The target is maintenance of telomere capping protein 2 (MTC2) from Saccharomyces cerevisiae: MGDHNLPDFQTCLKFSVTAKKSFLCMYRDSVSKEKLASSMPSTCDIQLKRAINDAYPGGGIKVTVLNSTTASLDSLATTHVKEFEIVIIPDINSLLQPDQAKLVKIMRDCTVAIEKAQSTRIFIGVVHWNNPVQPSGAAKDGDEAGKPAPKTRIFLPTSLRMGAWLKHKFWFACAPPYLDFESSTESSINTRANNSIGMAEEEKQEPESKRSIILNEEANLNDVFVGSTVRRYILDIMVHLRTHRLTYNAKAGGVYTNSLDDVVLLSRLIGLHSGKMFVSPSHVKEASRWYFPMHLELVQRSSMDSSLLYGSDPNLVDEMLEKLAKIKCEEVNEFENPLFLESLVVKNVLSKVVPPV

The starting binder is a 123-residue nanobody: EVQLVESGGRLVRTGGSLRLSCAASGFTFLNYAMGWFRQAPGKEREVVAAISYTGGNWWYADFVKGRFTISRDNAKNTVYLQMNSLKPEDTAVYYCAAEPYLGSLEDHTYQHWGQGTQVTVSS

Predicted complex (target, then binder):
Amino acid sequence: MGDHNLPDFQTCLKFSVTAKKSFLCMYRDSVSKEKLASSMPSTCDIQLKRAINDAYPGGGIKVTVLNSTTASLDSLATTHVKEFEIVIIPDINSLLQPDQAKLVKIMRDCTVAIEKAQSTRIFIGVVHWNNPVQPSGAAKDGDEAGKPAPKTRIFLPTSLRMGAWLKHKFWFACAPPYLDFESSTESSINTRANNSIGMAEEEKQEPESKRSIILNEEANLNDVFVGSTVRRYILDIMVHLRTHRLTYNAKAGGVYTNSLDDVVLLSRLIGLHSGKMFVSPSHVKEASRWYFPMHLELVQRSSMDSSLLYGSDPNLVDEMLEKLAKIKCEEVNEFENPLFLESLVVKNVLSKVVPPV
Amino acid sequence: EVQLVESGGRLVRTGGSLRLSCAASGFTFLNYAMGWFRQAPGKEREVVAAISYTGGNWWYADFVKGRFTISRDNAKNTVYLQMNSLKPEDTAVYYCAAEPYLGSLEDHTYQHWGQGTQVTVSS
Repeated sequence: MGDHNLPDFQTCLKFSVTAKKSFLCMYRDSVSKEKLASSMPSTCDIQLKRAINDAYPGGGIKVTVLNSTTASLDSLATTHVKEFEIVIIPDINSLLQPDQAKLVKIMRDCTVAIEKAQSTRIFIGVVHWNNPVQPSGAAKDGDEAGKPAPKTRIFLPTSLRMGAWLKHKFWFACAPPYLDFESSTESSINTRANNSIGMAEEEKQEPESKRSIILNEEANLNDVFVGSTVRRYILDIMVHLRTHRLTYNAKAGGVYTNSLDDVVLLSRLIGLHSGKMFVSPSHVKEASRWYFPMHLELVQRSSMDSSLLYGSDPNLVDEMLEKLAKIKCEEVNEFENPLFLESLVVKNVLSKVVPPV
Repeated sequence: EVQLVESGGRLVRTGGSLRLSCAASGFTFLNYAMGWFRQAPGKEREVVAAISYTGGNWWYADFVKGRFTISRDNAKNTVYLQMNSLKPEDTAVYYCAAEPYLGSLEDHTYQHWGQGTQVTVSS
């Protein structure tokens, strides 16, 4: 997986199920009348259900699709399920602010229930994003007479239309699952050669065997060693992200104190996935590339940083923002990653922070 | 030029029904959550209903739940408010507004406003 791409769904799902953490899935929308005019179940919930069932066949995980209405949220808040449950929110970034606040409370209560071993419910939030389009502002046709003004694309907010408190309930964002050609004829009892054979054969066994595998992965995760020098390395990365010139200092760059625990946990998962019982600096770098881009708060325009208005040169800030907008329009589309600019900031910080030997 | 133009406000009797429309132009309608607000004489403007940019999510104030329905037609760049079982206390100027961020219910977050349409409910 390239440094500029979102991590793959299968790995993110396995890590999130093992860690009992919620995550985002980034779907790029073409501007479709059908999708924009309707709250119908989208292709994304079908794709996600299939990917989860392929990874965990045999019914060890209950998959619920939430319609994102107030009534559905109220029903979810009062329901307890004994199975490991994954709740798919097919259009999380179209929730209105009151429903986002309600979802934050529900997810907080689910975290408490996990800690008390009462139930396990995690969420997959589907974020729908579009390409940036040419800004519709009051820009003139340049200085005049035959000199066209450079077109400035709208710099999309890194919030993805999610409040900060809601974003922080999800630990990273991933690419959608790849299910292109086999979705049309899967009614056959014949399995697909590579994925279906392995997963279908495992899953035709009892749900108890899959539940035991999940419990064994959790036990192994707790045994993955994290040294004090590695913890300091994570803290150094966090400090450099908070103080980076492109991050919004008034919000600590979006890097909060709970980030340490999440990056440690993710580093353990990456280490375990690579066959190690210890966390190395390379595992921390990879965890940082997964975790931080979704949480960073970047400066998006000169008016967003009041300290810049008191003594900073607004022309330099605007010049920087124009360069960032050009990068975002070109590279976001190429890599299908709405967090591409945030990923560059993380890459820059990782290149500067000296890892422990 | 950005415009939101409300229409459909008129005098109706208690228990009657009314449909307000708001036609949008001059901005990318599909990127905005839409809201209906109302302001009675001598009172502060208050949110009535809001709808997400897709139309898939909505919110209603308690004083209108079950009586009013917000909807949008993204092909026509239009948002609607169907008002049923009208009461004299529903008398107000109704404003359409557009919000590009989180679909907030606070009037100061709305970037574009219509001129309003008068709804009067007689006893």

The site centres on MTC2's Ser94 to Pro98, where a loop runs into a helix, and a second loop carrying Arg161. The nanobody's CDR2 loop lies against target Ser94, CDR3 meets Gln97 and Pro98, and all three CDRs reach Arg161. Numbering is sequential along each chain and follows no antibody scheme.

All structures and outcomes here come from computation, not experiment. Each trial mutates the best binder so far, called the template.

Trial 1. Does Trp58→Met/Gly103→His tend to improve or spoil binding?

Result: It is predicted to spoil it. In the template, CDR2's Trp58 only grazes the target, while CDR3's Gly103 makes a backbone-to-backbone hydrogen bond with target Gln97. The mutant has no reliable pose. Histidine may crowd that close approach, though the pair leaves the blame unassigned.

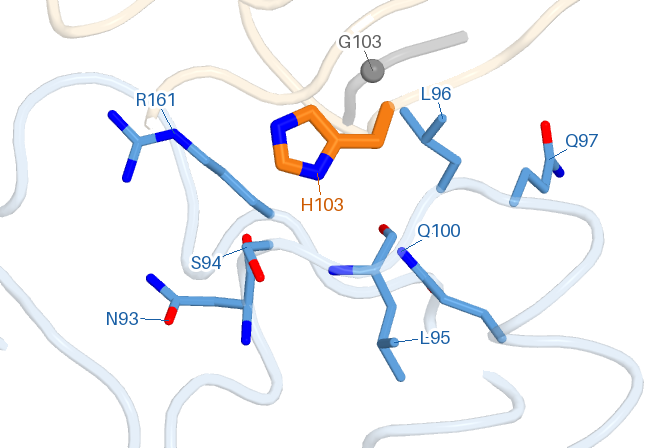
Gly103→His, with the old residue gray, the new one orange and target residues, including Leu96 and Gln97, blue. These views use one predicted model apiece and draw its polar contacts as dashes; a bond that most other predictions lack is treated as absent in the text.

Trial 2. Would Trp58→Pro/Pro100→Glu help or hurt the interaction?

Result: It hurts slightly in the model. CDR3's Pro100 only brushes target Arg161, whereas glutamate forms a salt bridge with target Arg153. Binder position 58 stays marginal. The pose shifts, however, and binder Asn31 and Asn57 each lose a hydrogen bond, which may outweigh the new charge pair.

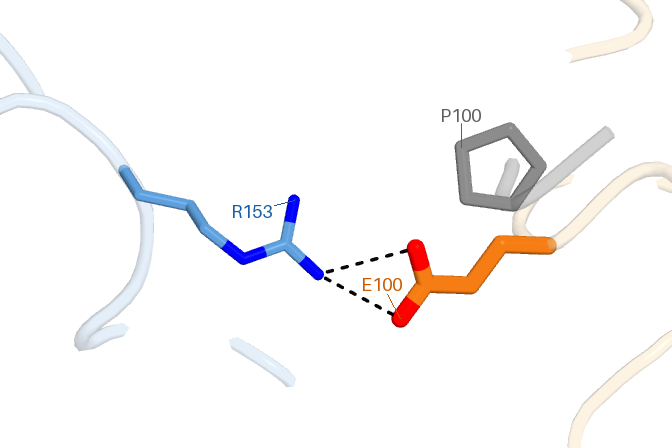
Pro100→Glu beside target Arg153.

Trial 3. Is Asn31→Phe/Gly56→Ser enhancing, neutral or detrimental for affinity?

Result: Slightly detrimental, as computed. In CDR1, position 31 trades a backbone hydrogen bond to target Arg161 for packing against Pro132. In CDR2, the previously idle position 56 gains hydrogen bonds to target Asp91 and Ser94. The binder moves, and its Ser104 loses the bond to target Gln97. Either mutation could be responsible.

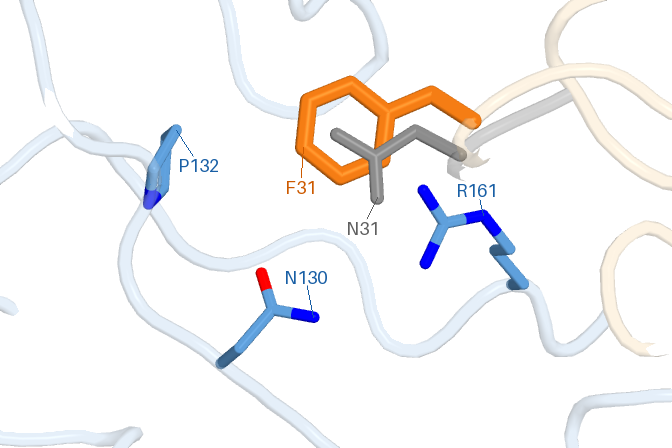
Asn31→Phe with target Asn130, Pro132 and Arg161.

Trial 4. Is Leu30→Tyr/Trp58→Tyr likely to improve binding or spoil it?

Result: Predicted binding improves slightly, and both mutations enter the template. CDR1's Leu30 has no lasting contact, but in the shifted pose tyrosine rests against target Lys35, whose long hydrocarbon stem can suit a ring. Binder Tyr58 only skims target Leu96. The new packing is a plausible cause, but neither mutation is tested alone.

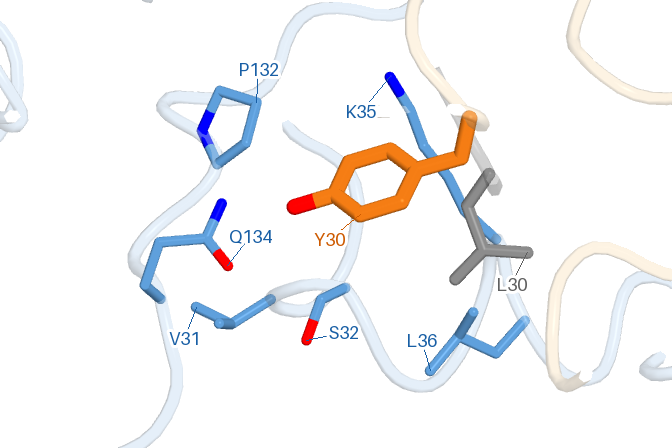
Leu30→Tyr near target Lys35, Leu36 and Pro132.

Trial 5. Does Ala33→Arg help or hurt?

Result: It hurts modelled binding badly. CDR1's Ala33 has no steady partner, yet with arginine there no trustworthy pose emerges. A long, positive side chain probably fits poorly so near target Leu96 and the equally positive Arg161.

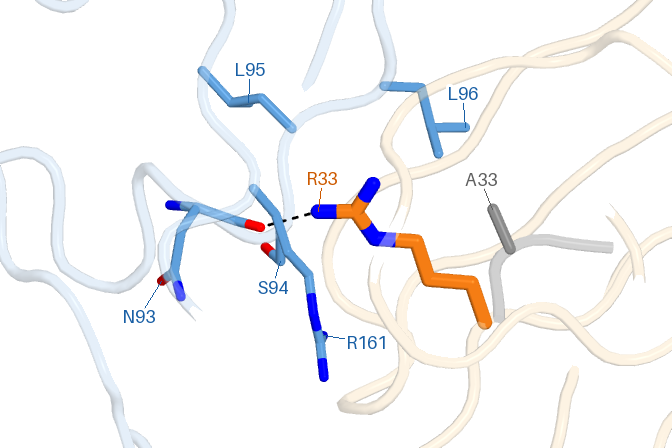
Ala33→Arg with target Ser94, Leu96 and Arg161.

Trial 6. How should Gly103→Val be classed: enhancing, neutral or detrimental?

Result: Strongly detrimental in the prediction. Glycine's backbone pairs with target Gln97, while the valine variant finds no convincing placement. Taken with the earlier histidine, this suggests that the backbones approach too closely to admit a bulky side chain.

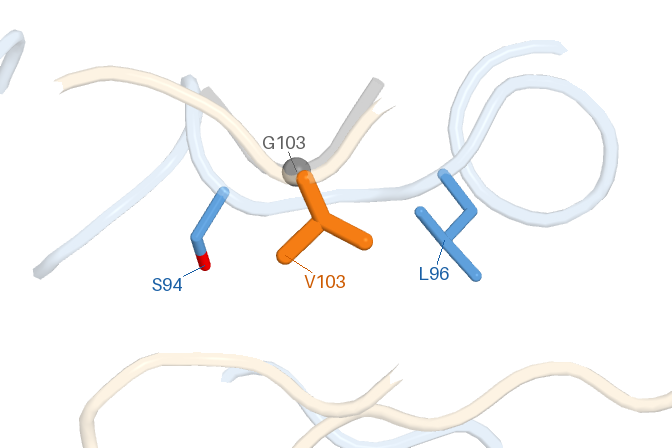
Gly103→Val with target Ser94 and Leu96, the old binder overlaid on the new pose.

Trial 7. Does Ala33→Asn tend to improve or spoil binding?

Result: It greatly improves predicted binding and joins the template. The pose shifts, and asparagine lightly touches target Leu96 and Arg161, where alanine has no steady contact. Such faint contacts do not explain so large a gain. A modest, neutral side chain may fill space that cannot take arginine.

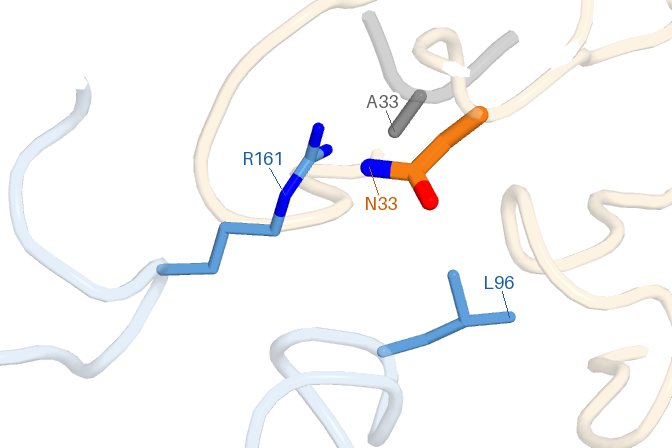
Ala33→Asn with target Leu96 and Arg161.

Trial 8. Would Asn57→Ser help or hurt the interaction?

Result: Neither, really, in the model. CDR2's Asn57 lies against target Ser68, Ser94 and Leu95 and hydrogen-bonds to Ser94. In a shifted pose, serine keeps the Leu95 contact and bonds to target Asp99 and the Leu96 backbone, apparently an even trade. The template keeps asparagine.

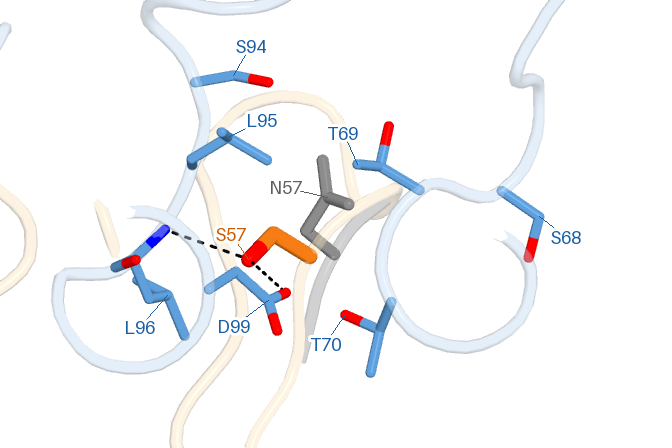
Asn57→Ser among target Ser94, Leu95, Leu96 and Asp99.

Trial 9. Is Asn57→Ala enhancing, neutral or detrimental?

Result: Neutral for computed affinity, so the template stands. Alanine gives up asparagine's hydrogen bonds and merely brushes the target around Leu95, while binder Tyr30 and Thr54 pick up contacts elsewhere. Those bonds seem dispensable, or at least replaceable.

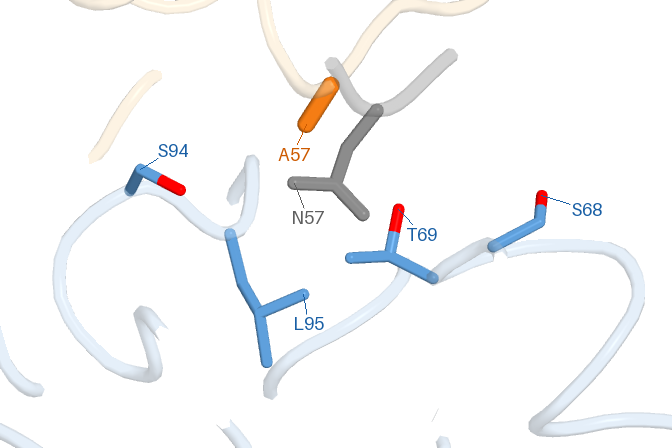
Asn57→Ala with target Ser68, Thr69, Ser94 and Leu95.

Trial 10. Will Asn57→Pro improve binding or spoil it?

Result: It is expected to spoil it severely. The contacts around target Ser94 give way to no dependable pose. Since serine and alanine are tolerated, losing the amide is an unlikely cause. Proline restricts the backbone and removes its NH, which may distort CDR2.

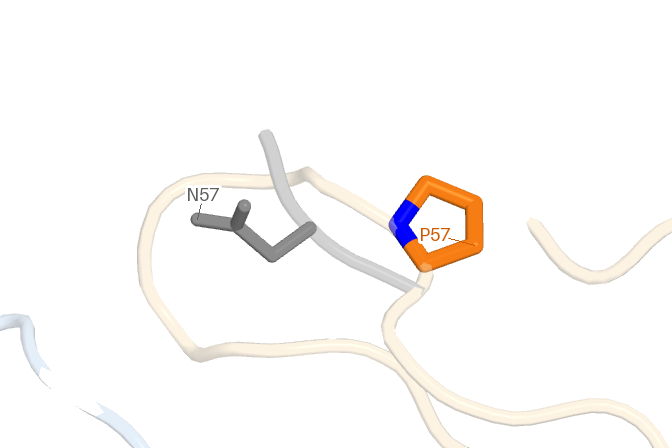
Asn57→Pro, the old binder overlaid on the new pose, with no target residue near enough to draw.

Trial 11. Would Gly56→Asn help or hurt?

Result: It helps slightly in the prediction and is carried forward. Glycine only grazes target Ser68, whereas asparagine hydrogen-bonds to target Asp91, a natural acceptor for its amide. Nearby, binder Ser52 takes over from Asn57 in bonding to the target's Ser94 backbone, so the gain may reflect this wider rearrangement.

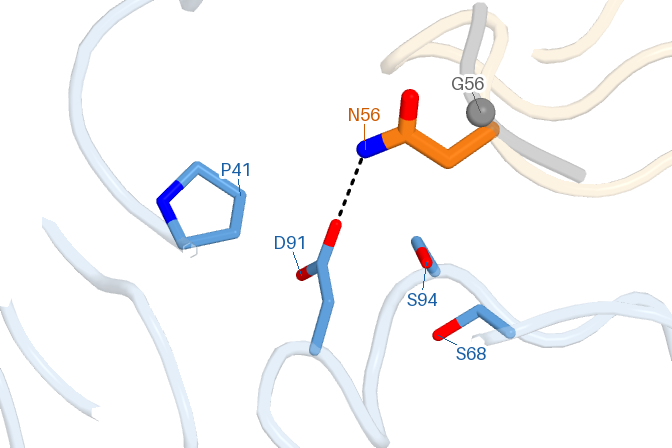
Gly56→Asn with target Ser68, Asp91 and Ser94.

Trial 12. Which describes Asn56→His: enhancing, neutral or detrimental?

Result: Neutral, as modelled, and asparagine stays. Histidine loses the hydrogen bond to target Asp91, keeping only glancing contacts, while binder Tyr30, Tyr32 and Thr54 gain packing elsewhere. That bond therefore appears not to be essential.

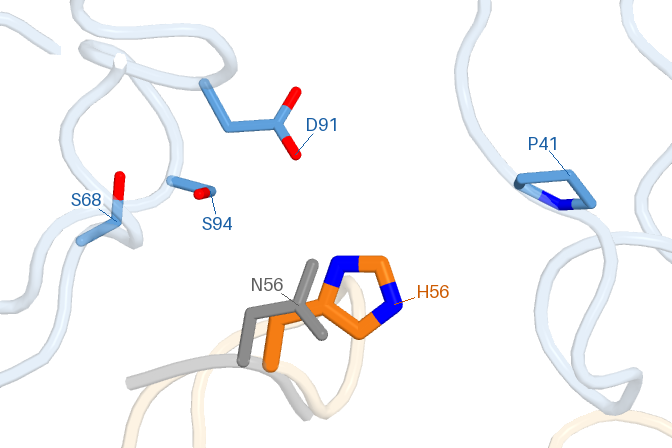
Asn56→His near target Pro41, Ser68 and Asp91.

Trial 13. Does Pro100→Gln tend to improve or spoil binding?

Result: It is predicted to do neither, and the template keeps proline. A light touch on target Arg161 becomes packing against Leu156, but binder Leu102 loses its backbone hydrogen bond with target Gln97. The gains and losses may cancel.

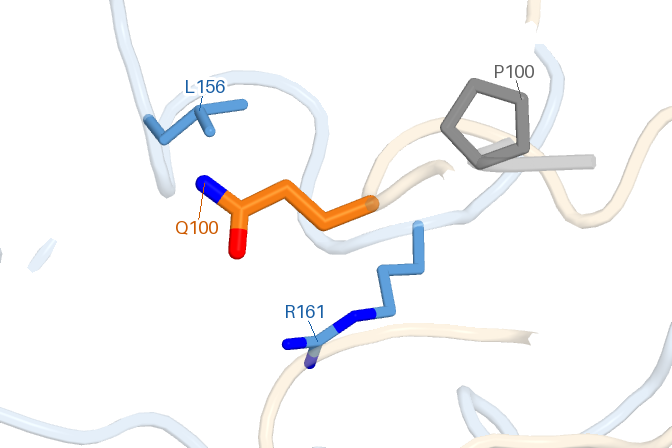
Pro100→Gln with target Leu156 and Arg161.

Trial 14. Would Tyr53→Gln/Thr54→Tyr help or hurt the interaction?

Result: It hurts computed binding slightly and is not kept. In CDR2, Tyr53 bonds to target Asn93 and rests against Ser94 and Arg161, while glutamine offers just a hydrogen bond to Arg161. Binder position 54 swaps its bond to target Asp91 for one to Asp29 and adds packing against Leu36 and Met40. Backbone-mediated bonds involving binder Asn31, Ser52 and Leu102 disappear, so reaching outward may come at the centre's expense.

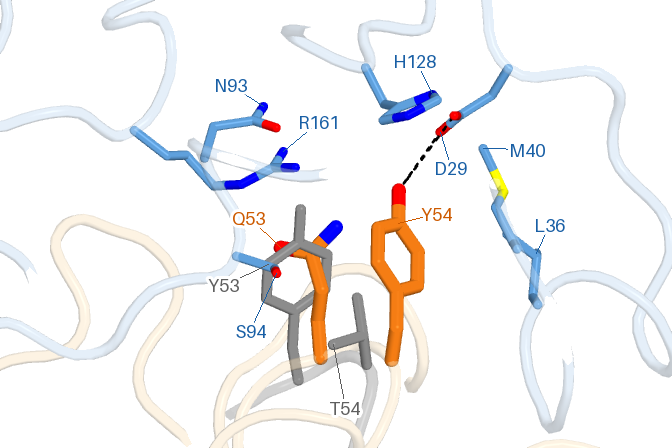
Tyr53→Gln/Thr54→Tyr with target Asp29, Leu36, Met40, Asn93, Ser94 and Arg161.

The best design carries Leu30→Tyr/Ala33→Asn/Gly56→Asn/Trp58→Tyr. Its interface is modelled with confidence, and its predicted binding is far better than that of the start.

Its sequence is: EVQLVESGGRLVRTGGSLRLSCAASGFTFYNYNMGWFRQAPGKEREVVAAISYTGNNYWYADFVKGRFTISRDNAKNTVYLQMNSLKPEDTAVYYCAAEPYLGSLEDHTYQHWGQGTQVTVSS

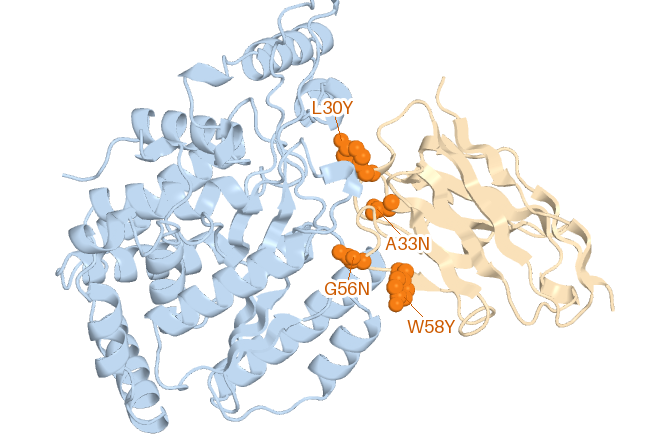
The final complex, with MTC2 pale blue, the nanobody pale orange and side chains that differ from the start as orange spheres.

So what does MTC2 want? The predictions favor a polar CDR2 facing target Asp91 to Ser94, with binder Ser52, Tyr53, Thr54 and Asn56 supplying hydrogen bonds. Aromatic and aliphatic side chains provide the packing: binder Trp59 and Leu105 cover target Pro98, and binder Tyr53, Tyr101 and Leu102 flank target Arg161. CDR3 holds target Gln97 through Ser104 and the backbones of Leu102 and Gly103.

Among the binder residues tried, the predictions most clearly favor asparagine at 33 and glycine at 103, with milder support for asparagine or histidine at 56 and the tyrosine pair at 30 and 58. Position 57 accepts asparagine, serine or alanine. The models argue against arginine at 33, proline at 57, bulk at 103, and outer contacts gained at the cost of central hydrogen bonds.